The binder covers a largely hydrophobic patch of strands, with flanking helices and loops, on a JetD domain-containing protein from the Streptomyces Wadjet anti-phage system. It is a 72-residue minibinder that pairs its first and fourth strands with the target's backbone and lays its second helix alongside. All structures and binding effects here are predicted, not measured in a laboratory.

Target sequence: MHNLLKAAPGPIGYIAFGSGRAFEASVENIADLPGIHRIVYYGDLDAEGIAIPARASINGVQHGLPPIEPATGLYRLLLAREPNAGDIIANDRAHSLTAWLPEELRQAAHVLLTKGQRIAQEATNRNELSVDPNWRW

Starting binder: MNLEDENLILLPNAADAIKNMSPEEKRQFALDMLRLFVRGNGGDPDKYDYKIEPPREIDGILLEAVEIRKKQ

Structure prediction before any mutation:
Amino acid sequence: MHNLLKAAPGPIGYIAFGSGRAFEASVENIADLPGIHRIVYYGDLDAEGIAIPARASINGVQHGLPPIEPATGLYRLLLAREPNAGDIIANDRAHSLTAWLPEELRQAAHVLLTKGQRIAQEATNRNELSVDPNWRW
Amino acid sequence: MNLEDENLILLPNAADAIKNMSPEEKRQFALDMLRLFVRGNGGDPDKYDYKIEPPREIDGILLEAVEIRKKQ
């Protein structure tokens, strides 16, 4: 089943790519993977990008996974980038959404959302037509 | 944070970026994300070795087993 877990000496983990909705729908299949002690998520800073991992975390716990944590370091770096226009999020909803984010980042993310801004998690944000294999910070 | 002692899943939302990648492009993208993850946690990506197993797909999710070790 999980032939990706072939023994190499040292710590073993997983990196997973896909849409947030695919992760939310597939959390029970991820729960079958052995050796998962911690799940860390990184995605867009906008209402949907925060809501998805928060909901997936609830579903994952019901299937025996640890709660999904935000990738604090990555979100810290993301908040330092130039924001783009996004939906204006009402104060109560922004408060509920940002509760999933790390405590140190909640106020900044709340301001971002209520000002109608967002930050896409792709570093280049160059376009949907190409991928920069040398992407880095 | 001790990256060598943790089993981590990084779940980047990059579906549009990966859908048309070759297997080698997907592997390189995973490496780039791991280096970003190390940087975001205050580490120097150049001081770590990365091993990435061939990818597996589960319900539209590309999953790769990974190993991150600090260089000795």
């Amino acid at each position: 089943m999980h032939n990706l877990l072939k023994a190499a000496p040292g710590p073993i983990g997983y990196i997973a790519f896909g849409s947030g909705r695919a992760f939310e729908a597939s959390v029970e299949n991820i729960a079958d993977l052995p050796g998962i002690h911690r799940i860390v998520y990184y995605g867009d800073l906008d209402a949907e990008g925060i809501a998805i991992p928060a909901r997936a975390s609830i579903n994952g716990v019901q299937h025996g996974l640890p709660p999904i944590e935000p990738a604090t370091g990555l979100y810290r770096l993301l908040l330092a980038r130039e924001p783009n226009a996004g939906d204006i999020i009402a104060n109560d909803r922004a408060h509920s959404l940002t509760a999933w984010l790390p405590e140190e980042l909640r106020q900044a993310a709340h301001v971002l959302l209520t000002k109608g801004q967002r930050i896409a998690q792709e570093a280049t944000n160059r376009n949907e037509l190409s991928v920069d294999p040398n992407w880095r910070w | 944070m001790n990256l060598e002692d943790e089993n981590l899943i990084l779940l980047p939302n990059a579906a549009d970026a990966i859908k048309n990648m070759s297997p080698e492009e997907k592997r390189q993208f995973a490496l780039d994300m791991l280096r970003l993850f190390v940087r975001g946690n205050g580490g120097d990506p150049d001081k770590y070795d990365y091993k990435i197993e061939p990818p597996r797909e589960i319900d539209g999710i590309l999953l790769e087993a990974v190993e991150i070790r600090k260089k000795q």

Each step makes two swaps in the working design, the best binder so far, and is judged against it, so an outcome belongs to the pair.

With A30L and R35L, predicted affinity falls far below that of the starting design. Both sit in the binder's second helix, where Ala30 rests against the target's Phe17 and Arg35 has no lasting partner. The variant cannot be placed reliably. Leucine may crowd Phe17, but that is an inference.

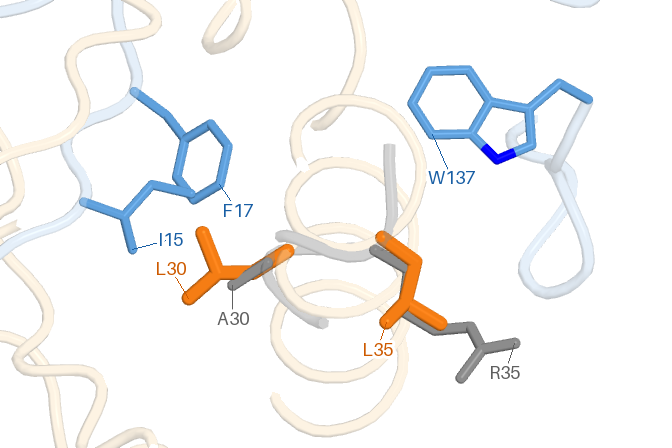
A30L and R35L overlaid on the earlier pose near target Ile15, Phe17 and Trp137, with old side chains gray, new ones orange and target residues blue. These views use one predicted model apiece and draw its polar contacts as dashes; the description keeps to bonds found in a majority of the models.

Once L10E and L36I are introduced, the binder is predicted to be weaker. Its first-strand Leu10 had nestled against the target's Ile15 and Leu74, and its helical Leu36 against Leu74 and Trp137. The new pose is uncertain, but a charge among such greasy neighbors is plausibly costly.

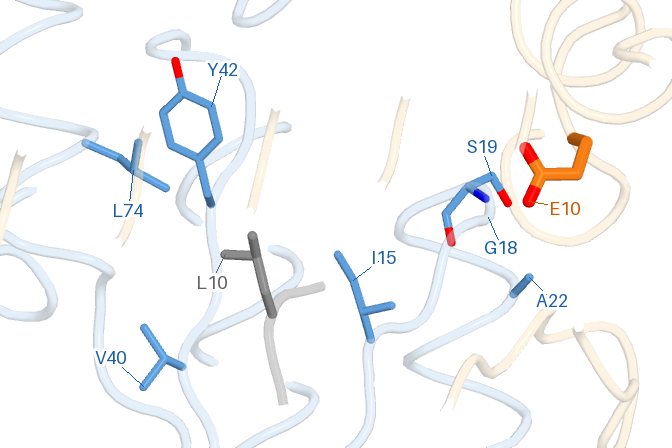
L10E overlaid on the earlier pose near target Ile15, Val40 and Leu74.

For M1L and I61F, the call is that predicted binding goes up. The binder's first residue contributes little contact in either form. On its fourth strand, Phe61 keeps the target's Ala16, Ala22 and Phe23, gives up Phe17, and adds Gly18, Ser26, Val27 and Ile30. The ring may fill this hollow more fully. Both swaps enter the working design.

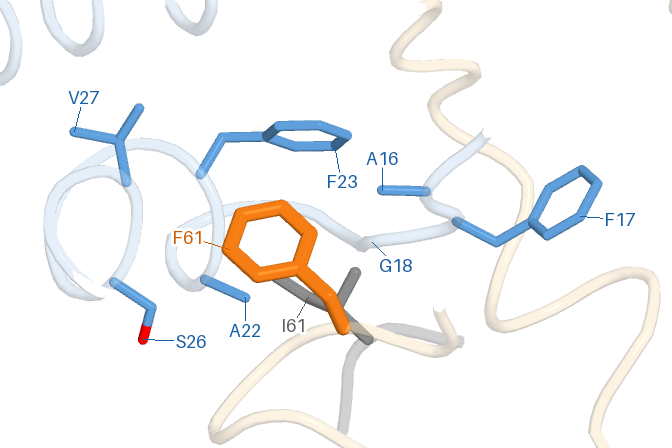
I61F with target Ala16, Ala22, Phe23, Ser26 and Val27.

The P12M, G40R variant is predicted to bind far less tightly. The binder's Pro12, in the first strand, had lain against the target's Ile15 and Phe17, while its helical Gly40 skimmed Gly73, Leu74, Arg76 and Leu77. No dependable pose emerges. Either long side chain might lack room, and the arginine could also repel the target's Arg76.

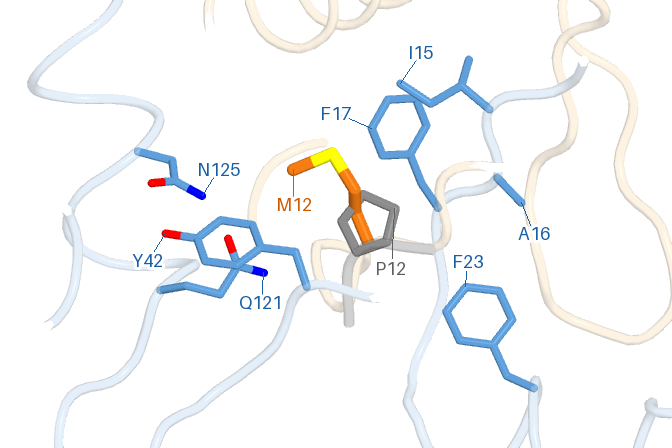
P12M with target Ile15, Phe17 and Tyr42.

F61Y with E67F is classed as strongly affinity-reducing in the model. Binder Tyr61 hydrogen-bonds to the backbone of the target's Ser19 and Phe23 but loses Ser26, Val27 and Ile30. The hydroxyl may draw the ring away from its hydrophobic seat. Further along that strand, position 67 only grazes the target either way.

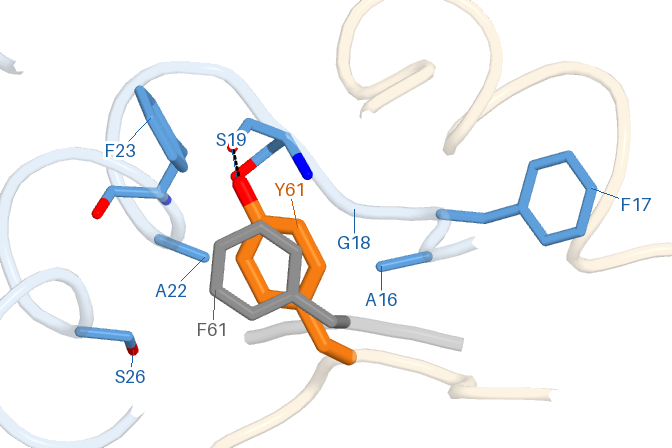
F61Y with target Ser19, Phe23 and Ser26.

For I9V and D59N, the forecast is a steep decline in affinity. The binder's first-strand Ile9 fits among the target's Tyr14, Ala16, Ile30, Ile36 and Ile39, with backbone bonds to Arg38 and Val40. Valine, one carbon shorter, merely brushes the surface, suggesting an underfilled pocket. Binder loop residue 59 moves its hydrogen bond from the target's Asn29 to Ser26.

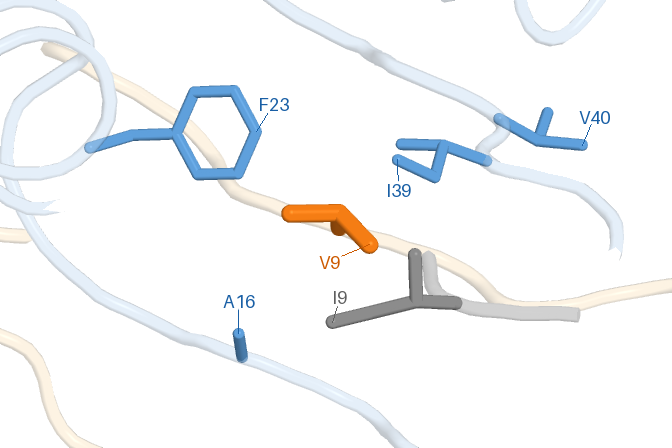
I9V near target Ala16, Ile39 and Val40, with the old binder overlaid on the new pose.

Once P12V and G43H are in place, the binder is predicted to be much tighter. Its Val12 preserves proline's contacts with the target's Ile15, Phe17 and Gly18 and adds a backbone hydrogen bond with Ala16. Valine supplies the amide hydrogen that proline lacks, and its compact, branched shape suits a strand, which may explain the gain. Binder loop position 43 has no stable contact before or after. Both swaps are carried forward.

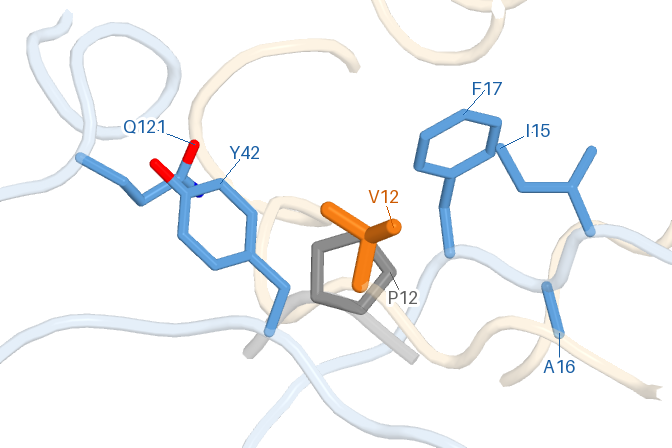
P12V with target Ile15, Ala16 and Phe17.

The call for V12I with F61I is that predicted binding stays flat. Binder Ile12 retains valine's contacts and reaches the target's Tyr42, while Ile61 holds Ala22, Phe23 and Ile30 but loses Gly18 and Ser26. A gain may offset a loss, or both may be neutral. The working design stands.

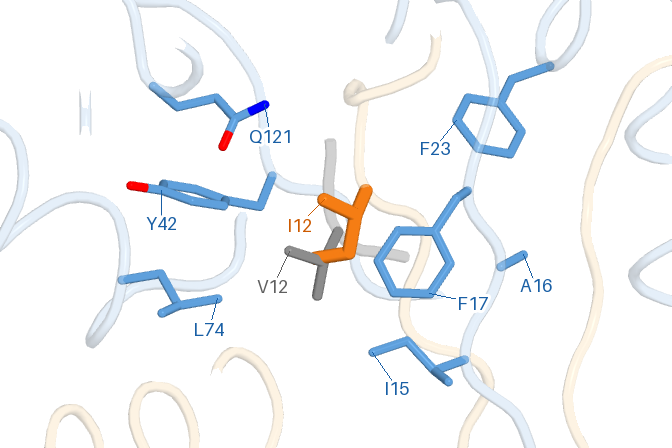
V12I with target Ile15, Phe17 and Tyr42.

The I9E, E67A variant is expected to bind far less tightly. Binder Glu9 abandons the hydrophobic pocket for a salt bridge with the target's Arg38, and the pose shifts, giving the first strand different backbone partners. The salt bridge seems poor compensation. Binder position 67 remains at the fringe.

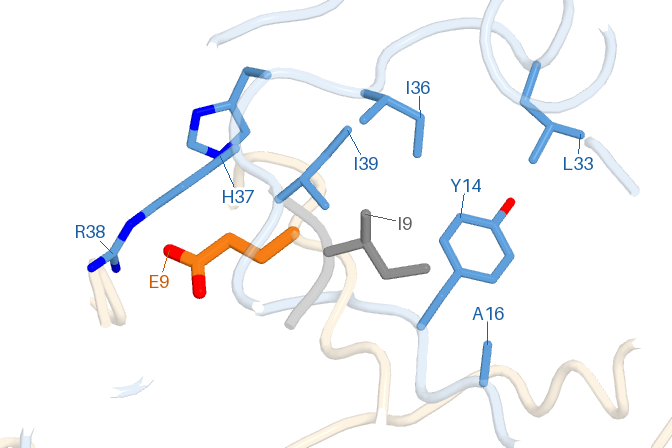
I9E with target Tyr14, Ile36, Arg38 and Ile39.

N13D with A17M is classed as neutral for predicted affinity. At the end of the binder's first strand, Asp13 keeps backbone bonds to the target's Tyr42 and Gln121, trades Phe23 for Ser19 and loses a hydrogen bond to Tyr41. In its first helix, residue 17 exchanges the target's Thr124 for Glu122. Neither swap is adopted here.

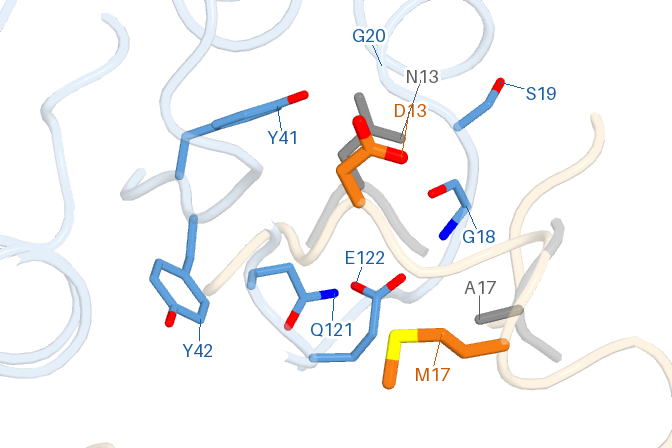
N13D and A17M with target Ser19, Tyr41, Tyr42 and Glu122.

With L8R and L62I, predicted affinity drops sharply. The binder's Leu8 had touched the target's Ile12 and Arg38 and paired with the backbone of Gly13 and Tyr14. Its replacement pairs with Gly35, His37 and Arg38 as the pose moves, perhaps because the old site disfavors a positive charge. On the fourth strand, binder Ile62 keeps its backbone bond to the target's Phe17 but loses the side-chain contact.

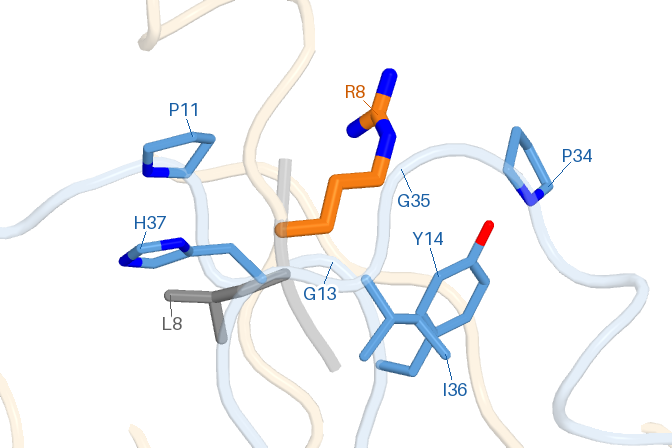
L8R near target Gly13, Tyr14, Gly35 and His37, with the old binder overlaid on the new pose.

Once E6F and D32E are introduced, the binder is modelled as much weaker. Its loop residue Glu6 had formed a salt bridge with the target's Arg38, and its helical Asp32 another with Arg136. Now Phe6 lies against the target's Gly13 and Glu32 hardly reaches Arg136. Losing both charge pairs is a plausible cause.

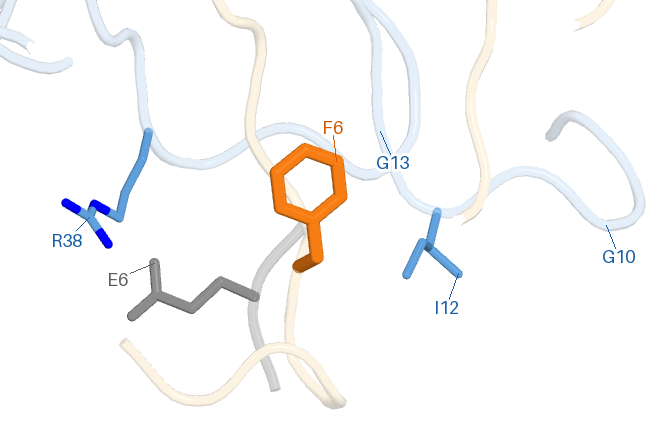
E6F with target Gly13 and Arg38.

For N2Q and F37W, computed binding is about level. Binder position 2 has no regular partner in either form. In the second helix, Trp37 keeps the target's Leu74 and adds Val40, while neighboring binder Leu36 loses Trp137. The larger ring appears to fit without benefit, and neither swap is kept.

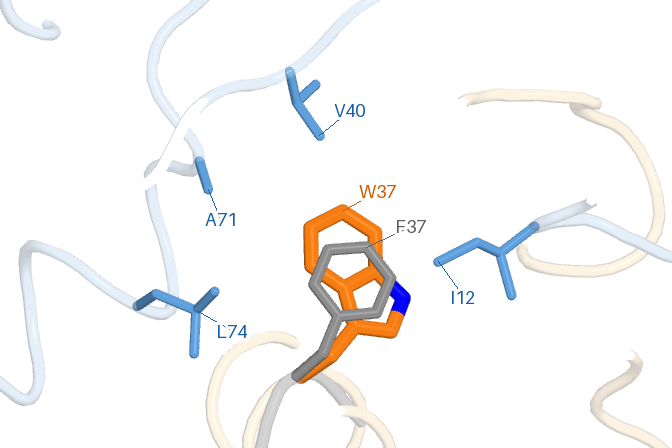
F37W with target Val40 and Leu74.

The I9W, I18F variant is predicted to bind much less tightly. Binder Trp9 retains the backbone bonds and most pocket contacts, trading the target's Ile30 for Leu33, but nearby binder residues lose Leu74, Phe23 and Tyr41. Its bulk may unsettle the strand. Position 18, in the binder's first helix, meets the target's Phe17 either way.

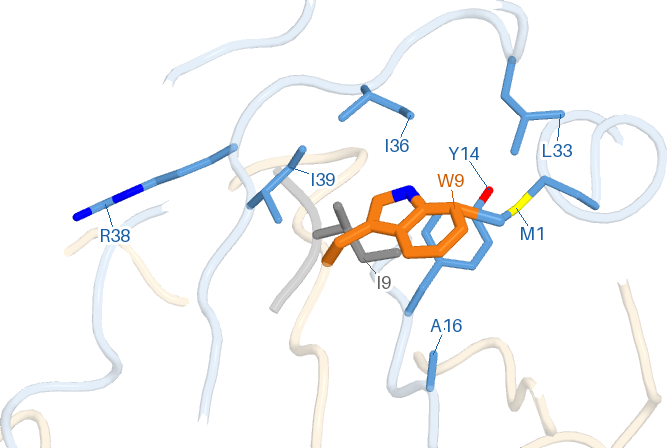
I9W with target Tyr14, Leu33, Ile36 and Ile39.

F37M with F61Y is classed as affinity-reducing in the prediction. Binder Met37 keeps the target's Leu74 and adds Ile12. Tyr61 touches only the target's Ala16 and Phe23, again losing Ser26 and Ile30. Two declines with different partners cast suspicion on tyrosine, without isolating it.

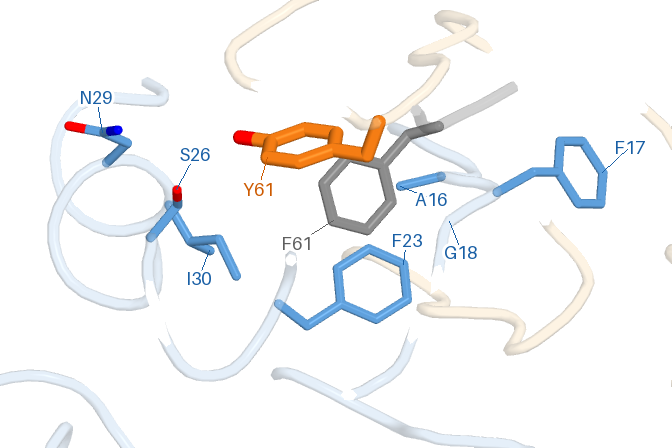
F61Y with target Ala16, Phe23, Ser26 and Ile30.

For V12W and M21V, the forecast is a large loss of affinity. Binder Trp12 reaches the target's Tyr42 but gives up Ile15 and the backbone bond with Gly18, and the pose shifts, suggesting that the ring is too big. In a binder loop, Val21 loses methionine's contact with the target's Leu129.

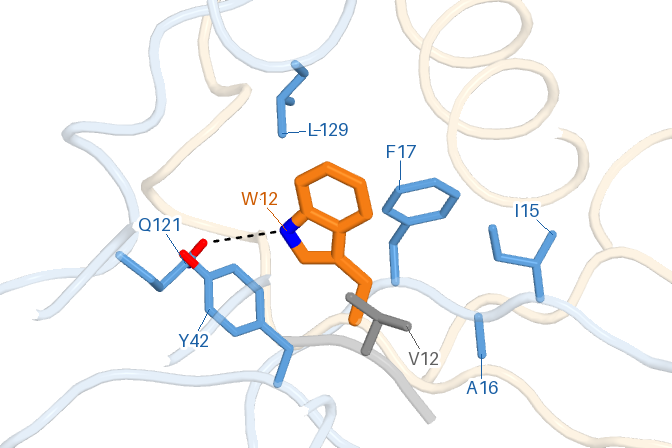
V12W with target Ile15, Phe17 and Tyr42.

Once L8Y and I18M are made, predicted binding is neither tighter nor weaker. Binder Tyr8 stays with the target's Tyr14 and Arg38 while releasing Ile12 and Gly13, and Met18 still touches Phe17. Both sites seem to tolerate these uncharged replacements. The working design is unchanged.

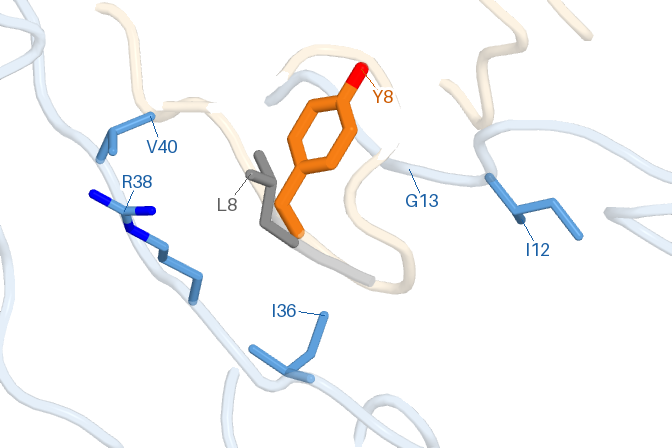
L8Y with target Ile12, Gly13 and Arg38.

The call for N13D with E64M is that predicted binding rises. Binder Asp13 again trades the target's Phe23 for Ser19, this time keeping the Tyr41 hydrogen bond. On the fourth strand, Met64 preserves the backbone bond with the target's Ile15 and gains contact with Phe17. Since N13D appeared in a neutral pair earlier, replacing a charge with a hydrophobic chain beside Phe17 is the likelier cause, though unproven. Both swaps are kept.

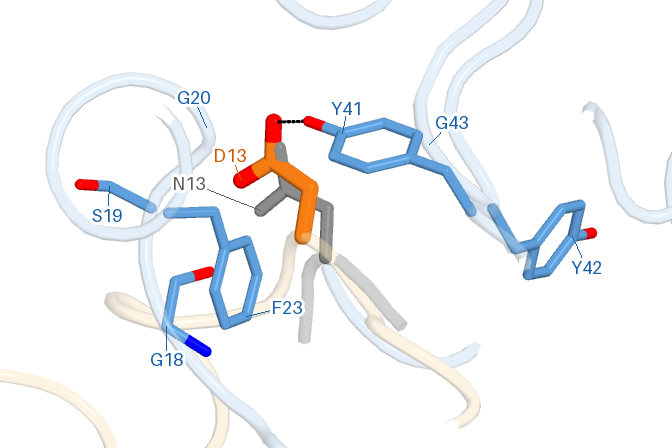
N13D with target Ser19, Tyr41 and Tyr42.

The best design overall carries M1L, P12V, N13D, G43H, I61F and E64M. It is predicted to bind far better than the start, with a confidently modelled interface.

Final binder: LNLEDENLILLVDAADAIKNMSPEEKRQFALDMLRLFVRGNGHDPDKYDYKIEPPREIDGFLLMAVEIRKKQ

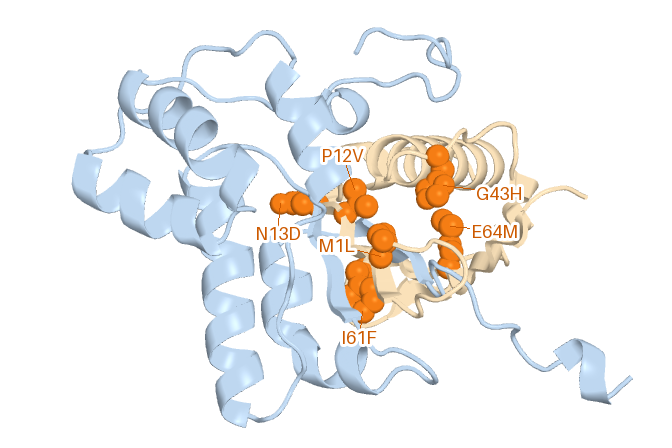
The final complex, with the target pale blue, the binder pale orange and side chains that differ from the start as orange spheres.

The predictions favor a binder whose first strand, at positions 8 to 13, pairs with target backbone on both sides, along Gly13 to Gly18 and Arg38 to Tyr42. They favor isoleucine at binder position 9, leucines at 10 and 11, a compact branched residue at 12, and aspartate or asparagine at 13. On the fourth strand, they favor phenylalanine at 61 against the target's Phe23 and Ile30, with isoleucine tolerated, and methionine at 64 beside Phe17. The binder's second helix should keep hydrophobic residues facing the target's Phe17 and Leu74, with an aromatic ring at 37 and probably small residues at 30 and 40.

With the caution that every swap came paired, the predictions argue against charges at binder positions 8 to 10, shrinking or enlarging Ile9, long or bulky side chains at 12, tyrosine at 61, and replacing Glu6 and Asp32 together.